Scientist: The target is an SKP1-like protein from flowering plants: MITLKSSDGEEFQIEEAVAMELQTIRHMIEDDCADNGIPLPNVDSKILSKVIEYCKKHVQASPKPTESGTSSSTSTAAAAPAEDLKSFDAEFVKVDQATLFDLILAANYLNIKGLLDLTCQTVADMIKGKTPEEIRKTFNIKNDFTPEEKAEIRRENQWAFE

The starting minibinder is: QSLAEKLFRAEAEIRRIPGGRIALRYIDEDGRVYTYIAPADGPKEAVYEFMDELREELDPEEYIAQRILFLIAIEEFENQ

In silico complex, binder last:
Amino acid sequence: MITLKSSDGEEFQIEEAVAMELQTIRHMIEDDCADNGIPLPNVDSKILSKVIEYCKKHVQASPKPTESGTSSSTSTAAAAPAEDLKSFDAEFVKVDQATLFDLILAANYLNIKGLLDLTCQTVADMIKGKTPEEIRKTFNIKNDFTPEEKAEIRRENQWAFE
Amino acid sequence: QSLAEKLFRAEAEIRRIPGGRIALRYIDEDGRVYTYIAPADGPKEAVYEFMDELREELDPEEYIAQRILFLIAIEEFENQ
Repeated sequence: MITLKSSDGEEFQIEEAVAMELQTIRHMIEDDCADNGIPLPNVDSKILSKVIEYCKKHVQASPKPTESGTSSSTSTAAAAPAEDLKSFDAEFVKVDQATLFDLILAANYLNIKGLLDLTCQTVADMIKGKTPEEIRKTFNIKNDFTPEEKAEIRRENQWAFE
Repeated sequence: QSLAEKLFRAEAEIRRIPGGRIALRYIDEDGRVYTYIAPADGPKEAVYEFMDELREELDPEEYIAQRILFLIAIEEFENQ
């Protein structure tokens, strides 16, 4: 069991296999430097709880293939867990925008590739095909660039291909 | 907050260029231009190479914005 300490002081006890999904802290676990818990100063308890939920589900779907363990890591078994994971992932990202951005930042900080990929794709899907005005409304952004400023930036960048 | 603004202001593009190549271009929120030229047969691989080169030059939120914008650019490029 590994103890993680959120930025707001909450403690979470998780299995070592789950903690190893947080690649940023792997060396502390491998060196047995986690006796008093591993502080995560950039991740509050709300976000850390969701990160742990994601990692637990994905560790369960990819059981450790050992000679003494159950034989569940076949290509057929991978297909079935992949469909369960698709449903889980789809539900997991049904969160508000602020939470989604916080999950992206946490996944990048903790170097959790699957979570980073999932959350980045979710944001990409939110903005693809939208006009700049629709994007501004979606994110509640005040547009500080004038049309003239945007045209100037684009003219300078055209040069790179000509 | 800052990520949302970067997503609005930054741009990512993949274009075909002569010689069976592609040009990748990232324009950050300050208008700074980064370019990368690669063979056209691996646009996803080219994007990951480009992002890897820029990892130390971009702050974490700008790097994430680049990643998101290139996911869109790859999809648009592959649908051509």

Where does it sit?

Colleague: On a mostly helical surface, where hydrophobic residues such as Phe101, Val123 and Phe139 lie near charged Asp117 and Lys128. Residues numbered above 100 here are the target's; the rest are the binder's. All structures and outcomes are computed predictions about the interface, not measurements. Each mutant is built on and compared with the best design so far, the template.

Scientist: Give a verdict on p.Ala23Leu/p.Tyr63Phe/p.Glu75Asp: tighter, looser or the same?

Colleague: Looser, as predicted. Asp75 keeps the salt bridge to Lys128, Phe63 loses tyrosine's faint touch on Asn108, and position 23 has no stable target contact either way. The contacts reveal no clear cause.

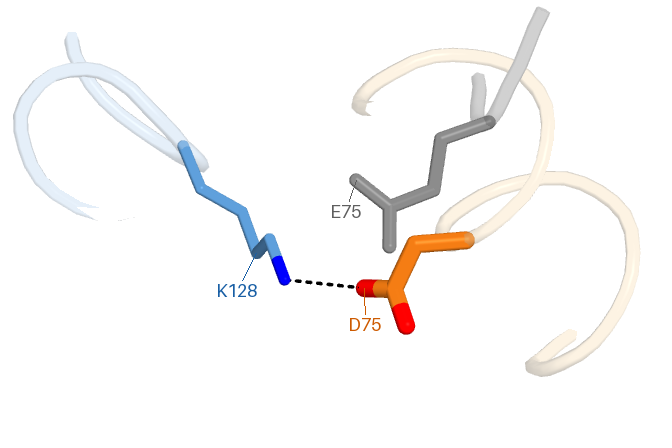
Position 75 in p.Glu75Asp beside Lys128, with the old side chain gray, the new one orange and target residues blue. Each close-up shows one of several predicted models, with close polar atoms joined by dashes; only those that persist from model to model count as bonds in the text.

Scientist: Does p.Leu3Lys/p.Phe8Trp leave affinity intact?

Colleague: No, predicted affinity drops sharply. In the binder's first helix, Lys3 keeps Phe101 and adds Leu105 and a salt bridge to Asp102, but Trp8 loses Pro132 and Arg136 as the binder shifts. A charge beside hydrophobic Phe101 may be disruptive, though neither change is isolated.

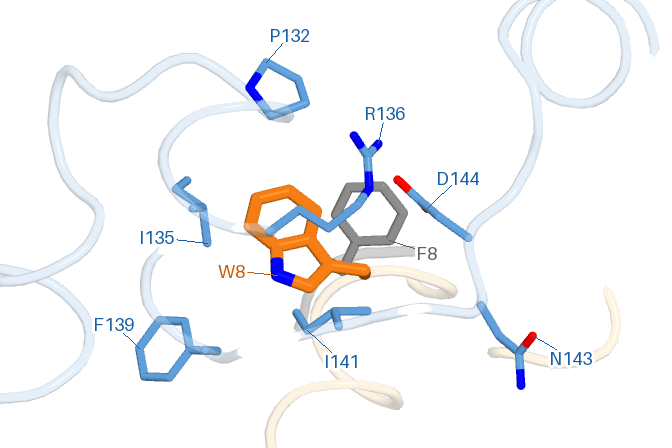
The p.Phe8Trp change among target Pro132, Ile135, Arg136 and Ile141.

Scientist: Is p.Glu11Ile/p.Arg67His likely to hurt the interaction?

Colleague: Yes, it is predicted to hurt. Ile11 gives up glutamate's salt bridge to Arg154. In the binder's third helix, His67 still rests against Leu116 and Cys120 but loses the bridge to Asp117. Either charge pair could matter.

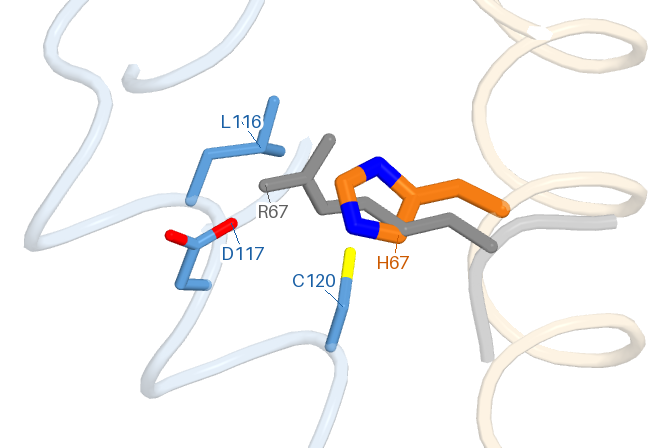
The p.Arg67His change beside target Leu116, Asp117 and Cys120.

Scientist: I only have budget for mutants that improve binding. Does p.Phe8Trp/p.Glu62Asp/p.Leu71Lys qualify?

Colleague: It qualifies; predicted binding goes up, making this the template. Trp8 keeps phenylalanine's partners, adds Asn143 and Lys150, and hydrogen-bonds to Pro132's backbone, which phenylalanine's ring cannot do. Lys71 trades contact with Ala124 for a salt bridge to Asp117, while Asp62 stays off the target. Credit cannot be divided, but tryptophan alone evidently doesn't explain the earlier drop.

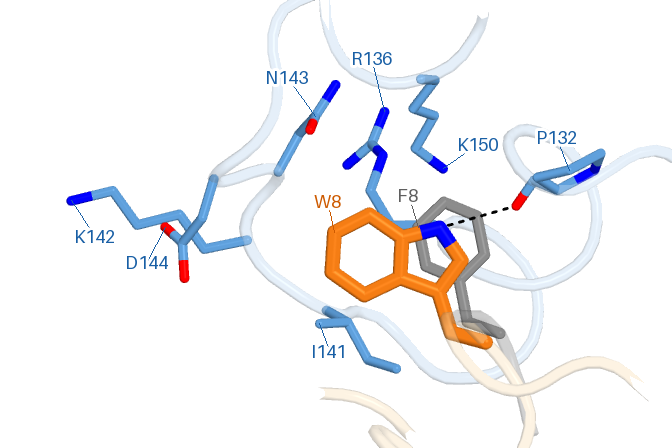
The p.Phe8Trp change with target Pro132, Asn143 and Lys150.

Scientist: I'm tempted to drop p.Leu3Ile/p.Arg25Gly. Would I miss a better binder?

Colleague: No, drop it; modelled binding declines. Ile3 keeps Phe101 and adds Leu105, but Gly25 loses arginine's contact with Phe161 and its hydrogen bond to Asn157's backbone. Glycine may also loosen the binder's second strand.

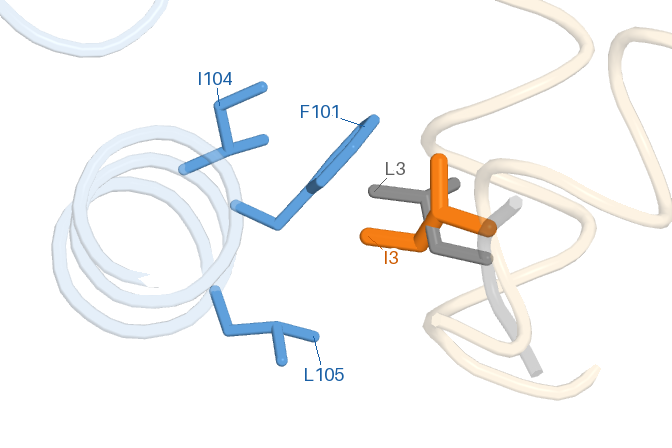
The p.Leu3Ile change beside target Phe101, Ile104 and Leu105.

Scientist: Tighter, looser or the same for p.Trp8Tyr/p.Glu57Arg/p.Asp59Gly?

Colleague: About the same in the predictions, so the template stays. Tyr8 retains much of the aromatic packing and hydrogen-bonds to Asp144 instead of Pro132, perhaps a fair exchange. Positions 57 and 59 have no lasting target partner before or after.

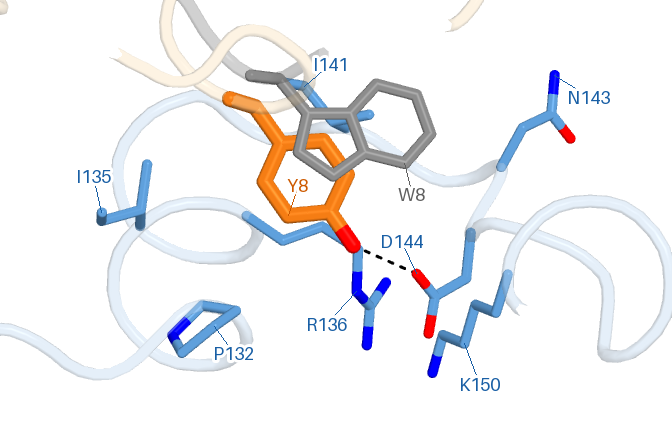
The p.Trp8Tyr change among target Pro132, Ile141 and Asp144.

Scientist: Does affinity survive p.Arg9Tyr/p.Arg15His/p.Ile72Asp?

Colleague: No, computed affinity falls steeply. The mutant cannot be placed reliably, so its contacts are unknown. In the template, Arg9 meets Phe145, Arg15 meets Phe161 and pairs with Glu162, and Ile72 nestles against Ala124, Ile127 and Lys128. Burying aspartate in that largely nonpolar spot is a plausible culprit.

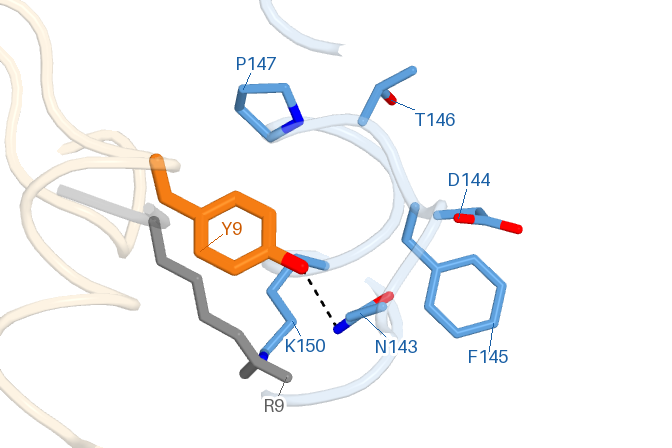
The p.Arg9Tyr change near target Asp144, Phe145 and Lys150.

Scientist: Would p.Val33Ala/p.Leu69Phe harm the interaction?

Colleague: Yes, harm is expected. Phe69 leans on Ile127, which leucine only grazes, and position 33 moves its light touch from Asn157 to Glu156. Trp8 gains neighbours but loses its hydrogen bond to Pro132, so the added packing may come at a cost.

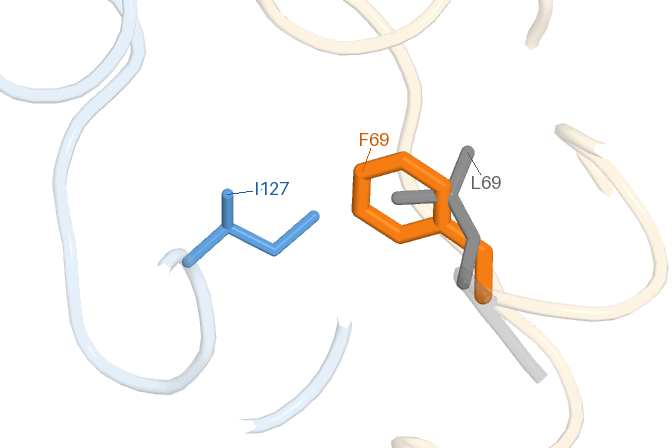
The p.Leu69Phe change beside target Ile127.

Scientist: Does p.Glu11Ser/p.Lys71Phe earn a place in my budget?

Colleague: It doesn't; predicted binding is about flat. These positions lose their salt bridges to Arg154 and Asp117. However, Phe71 lies against Asp117, Cys120 and Gln121, and binder Tyr48 gains a hydrogen bond to Asp117, which may compensate.

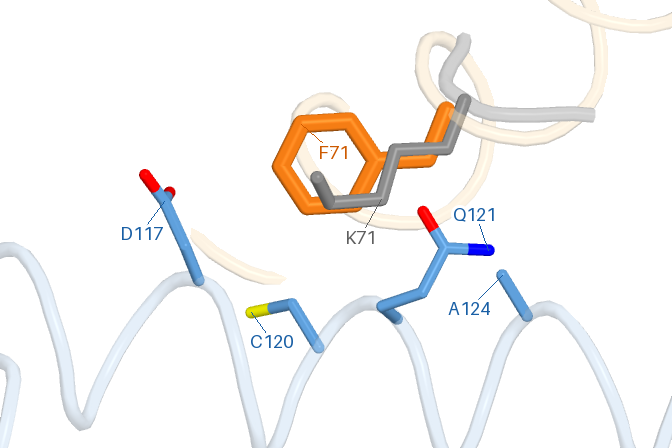
The p.Lys71Phe change with target Asp117, Cys120 and Gln121.

Scientist: Would skipping p.Leu7Val/p.Arg55Met mean missing a better binder?

Colleague: No, it is modelled to bind about the same. The smaller Val7 keeps Phe139 but loses Phe101 and Ile127, and Met55 loses arginine's hydrogen bond to Asn108. Those contacts may be dispensable, or offset by Leu3 reaching Leu105.

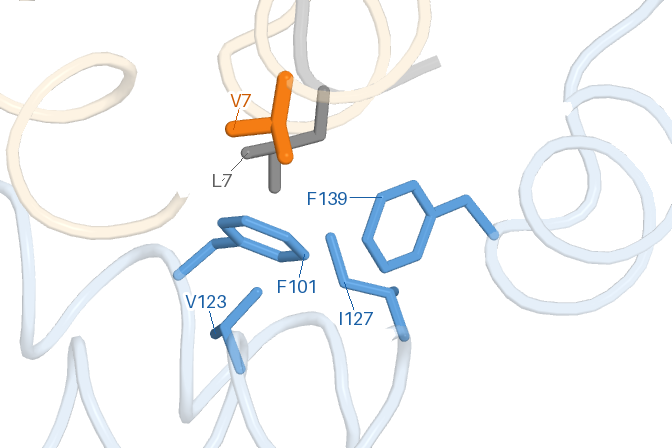
The p.Leu7Val change among target Phe101, Ile127 and Phe139.

Scientist: What's the verdict on p.Arg9Ile/p.Ile27Leu?

Colleague: Much the same predicted binding. Ile9 meets Phe145 as arginine does, suggesting that this contact needs no charge. On the second strand, Leu27 keeps Asn157 and adds Arg154 without evident benefit.

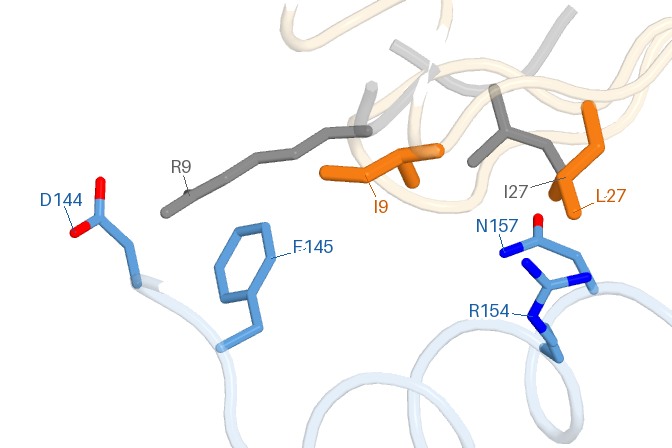
The p.Arg9Ile/p.Ile27Leu changes with target Phe145, Arg154 and Asn157.

Scientist: Does p.Leu7Ile/p.Pro60Ser leave affinity where it is?

Colleague: No, predicted affinity actually increases, and this becomes the template. Ile7 holds Phe101 and Phe139 while releasing Ile127, and Leu3 gains Leu105. Ser60, like proline, only brushes Asn108. The contacts don't settle the cause; isoleucine may fit better, or serine may relax the start of the third helix.

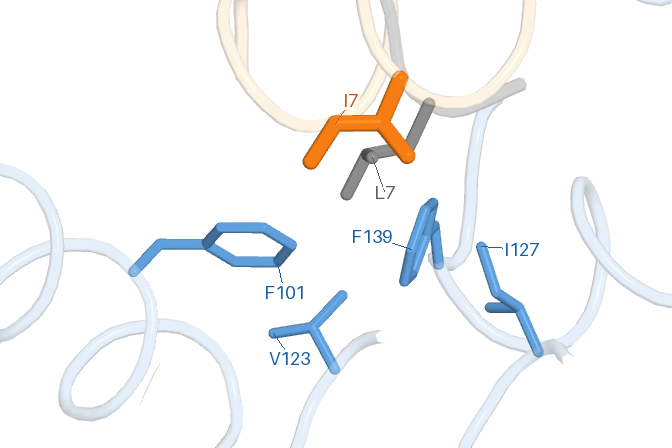
The p.Leu7Ile change among target Phe101, Ile127 and Phe139.

Scientist: Is p.Gln1Thr/p.Arg9Ala/p.Ile68Val likely to hurt?

Colleague: Yes, the predicted interaction weakens. Val68 keeps Cys120, Val123 and Ala124 but, being smaller, may fill that hydrophobic patch less well. Ala9 loses a faint touch on Phe145, position 1 stays free, and Ile7 loses Phe101, so blame is uncertain.

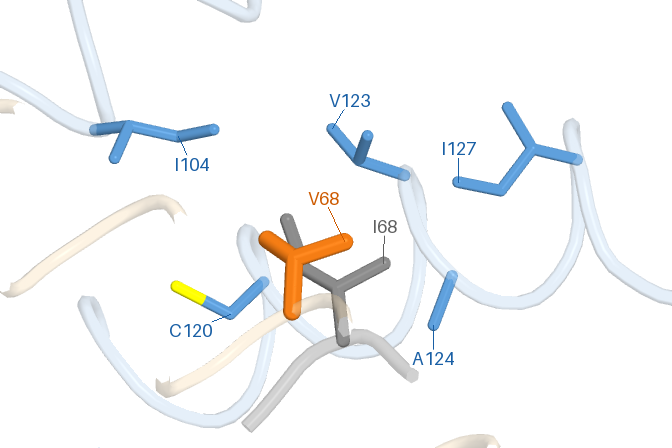
The p.Ile68Val change against target Cys120, Val123 and Ala124.

Scientist: Does p.Leu3Met/p.Glu5Gln/p.Lys71Tyr qualify as an improvement?

Colleague: It doesn't; computed binding goes far down. Met3 loses Leu105, Gln5 trades Ile141 for a hydrogen bond to Lys142's backbone, and Tyr71 replaces the Asp117 salt bridge with a hydrogen bond. The binder repositions, with Ile7 losing Phe139 and Trp8 its bond to Pro132. That wider disturbance may explain the size of the loss.

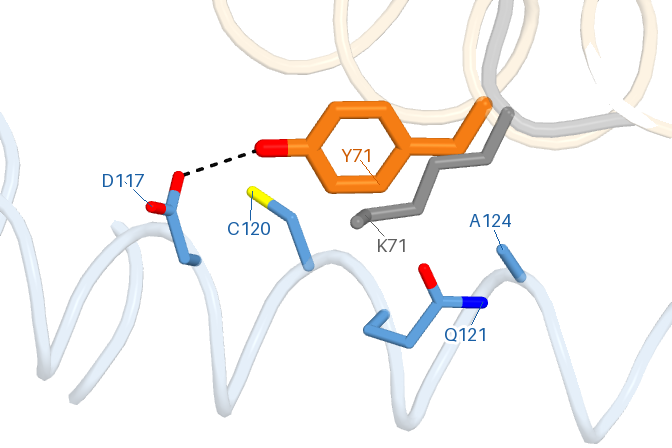
The p.Lys71Tyr change near target Asp117 and Gln121, with the old binder laid onto the new pose.

Scientist: If I drop p.Arg9Lys/p.Tyr63Asp, do I lose a better binder?

Colleague: No, predicted binding declines. Lys9 settles against Phe145, but Asp63 loses tyrosine's light contacts with Asn108 and Leu116. Nearby, Ile64 loses Leu105 and Arg67 its bridge to Asp117. Both mutants replacing Tyr63 fare worse, hinting that it supports this stretch, though neither isolates it.

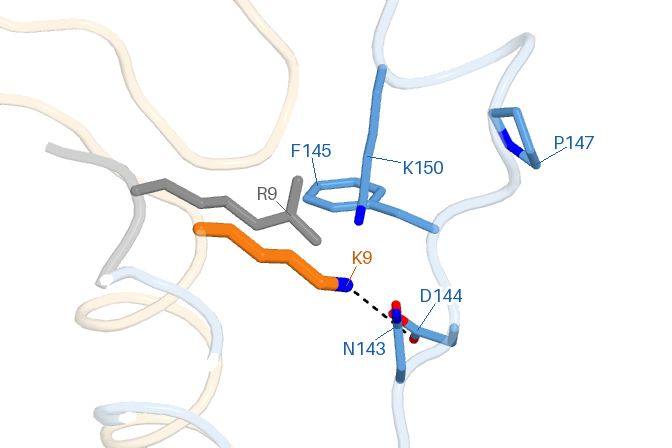
The p.Arg9Lys change near target Phe145 and Lys150.

Scientist: Is p.Ala4Asn/p.Ala10Val/p.Ile68Val tighter, looser or the same?

Colleague: Looser, by prediction. Asn4 keeps Phe101 and Phe139 and adds a hydrogen bond to the latter's backbone, Val10 now skims Arg154, and Val68 keeps its partners. No lost contact explains it, but valine at 68 again accompanies a decline.

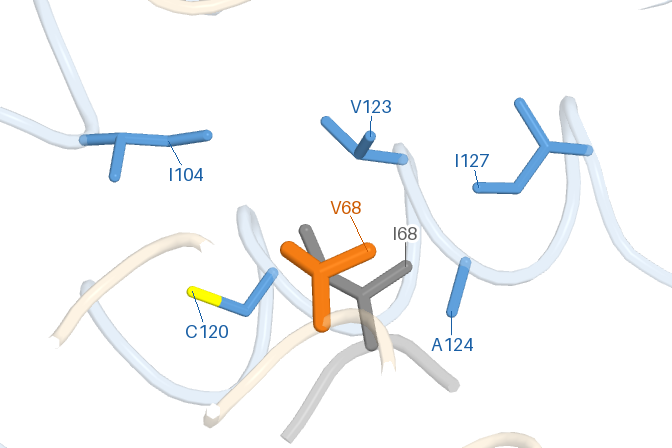
The p.Ile68Val change with target Ile104, Cys120, Val123 and Ala124.

Scientist: Is affinity intact with p.Trp8Tyr/p.Lys71Phe?

Colleague: Yes, predicted affinity is roughly intact, and the template stays. Tyr8 keeps much of the packing, hydrogen-bonding to Arg136 instead of Pro132. Phe71 loses the salt bridge and Ala124, while Tyr48 again bonds to Asp117, possibly standing in for lysine.

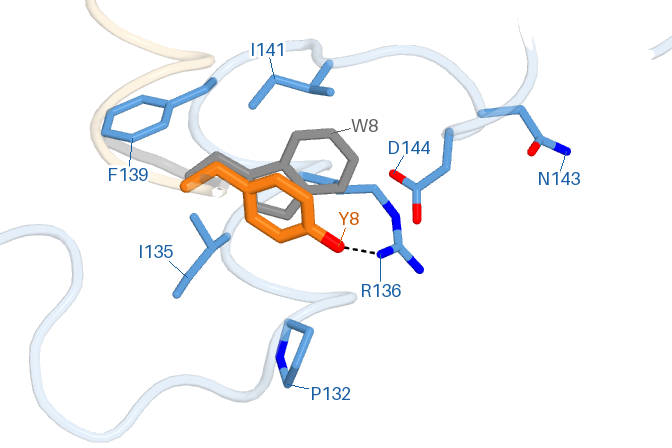
The p.Trp8Tyr change among target Pro132, Arg136 and Ile141.

Scientist: Should I expect p.Ile68Met/p.Ile72Trp to hurt?

Colleague: Yes, it is predicted to hurt badly. No trustworthy placement emerges, so there are no new contacts to read. The template's isoleucines both meet Ala124, and longer or bulkier side chains may crowd that closely packed surface.

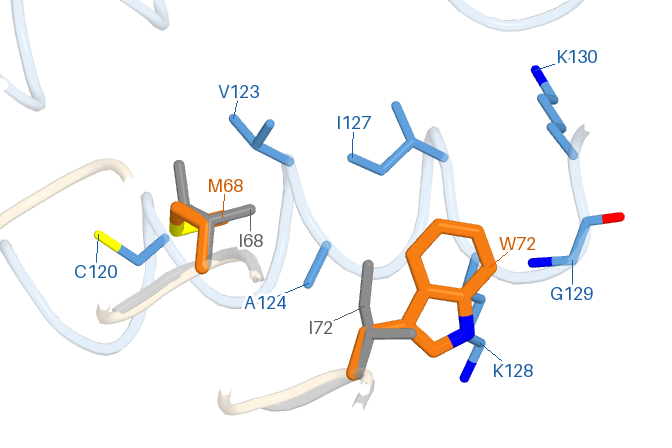
The p.Ile68Met/p.Ile72Trp changes near target Val123, Ala124 and Ile127, with the mutant laid onto the template's pose.

Scientist: Which design comes out best overall?

Colleague: The one carrying p.Leu7Ile/p.Phe8Trp/p.Pro60Ser/p.Glu62Asp/p.Leu71Lys. It is predicted to bind far better than the start, with a confidently modelled interface: QSLAEKIWRAEAEIRRIPGGRIALRYIDEDGRVYTYIAPADGPKEAVYEFMDELREELDSEDYIAQRILFKIAIEEFENQ

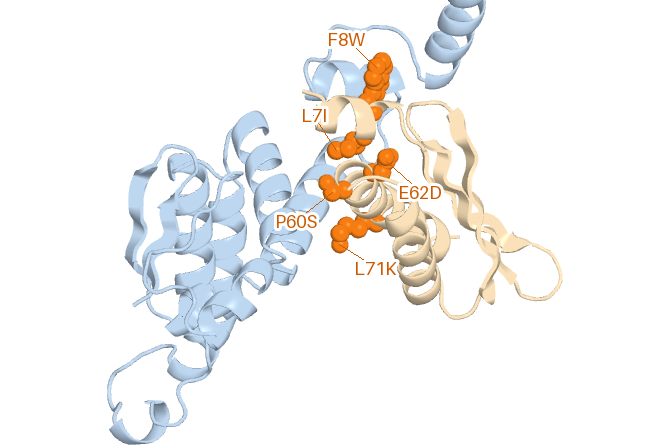
The final complex, with the target pale blue, the binder pale orange and side chains that differ from the start as orange spheres.

Scientist: So what does this target want from a binder?

Colleague: The predictions favor two helices with hydrophobic faces. On the first helix, nonpolar Leu3, Ala4 and Ile7 cover target Phe101, Leu105 and Phe139. Position 8 suits an aromatic that can hydrogen-bond, tryptophan or tyrosine, against Pro132, Ile135, Arg136 and Ile141.

On the third helix, they favor isoleucines at 64, 68 and 72, edged by Arg67 and Lys71 pairing with Asp117, and Glu75 with Lys128. Phenylalanine also appears tolerated at 71.

Since the changes come in groups, the cautions are inferences: avoid charge at 3 or 72, resizing the isoleucines at 68 and 72, and replacing Arg25, Tyr63 or Arg67. The predictions favor keeping both helices seated over merely adding contacts.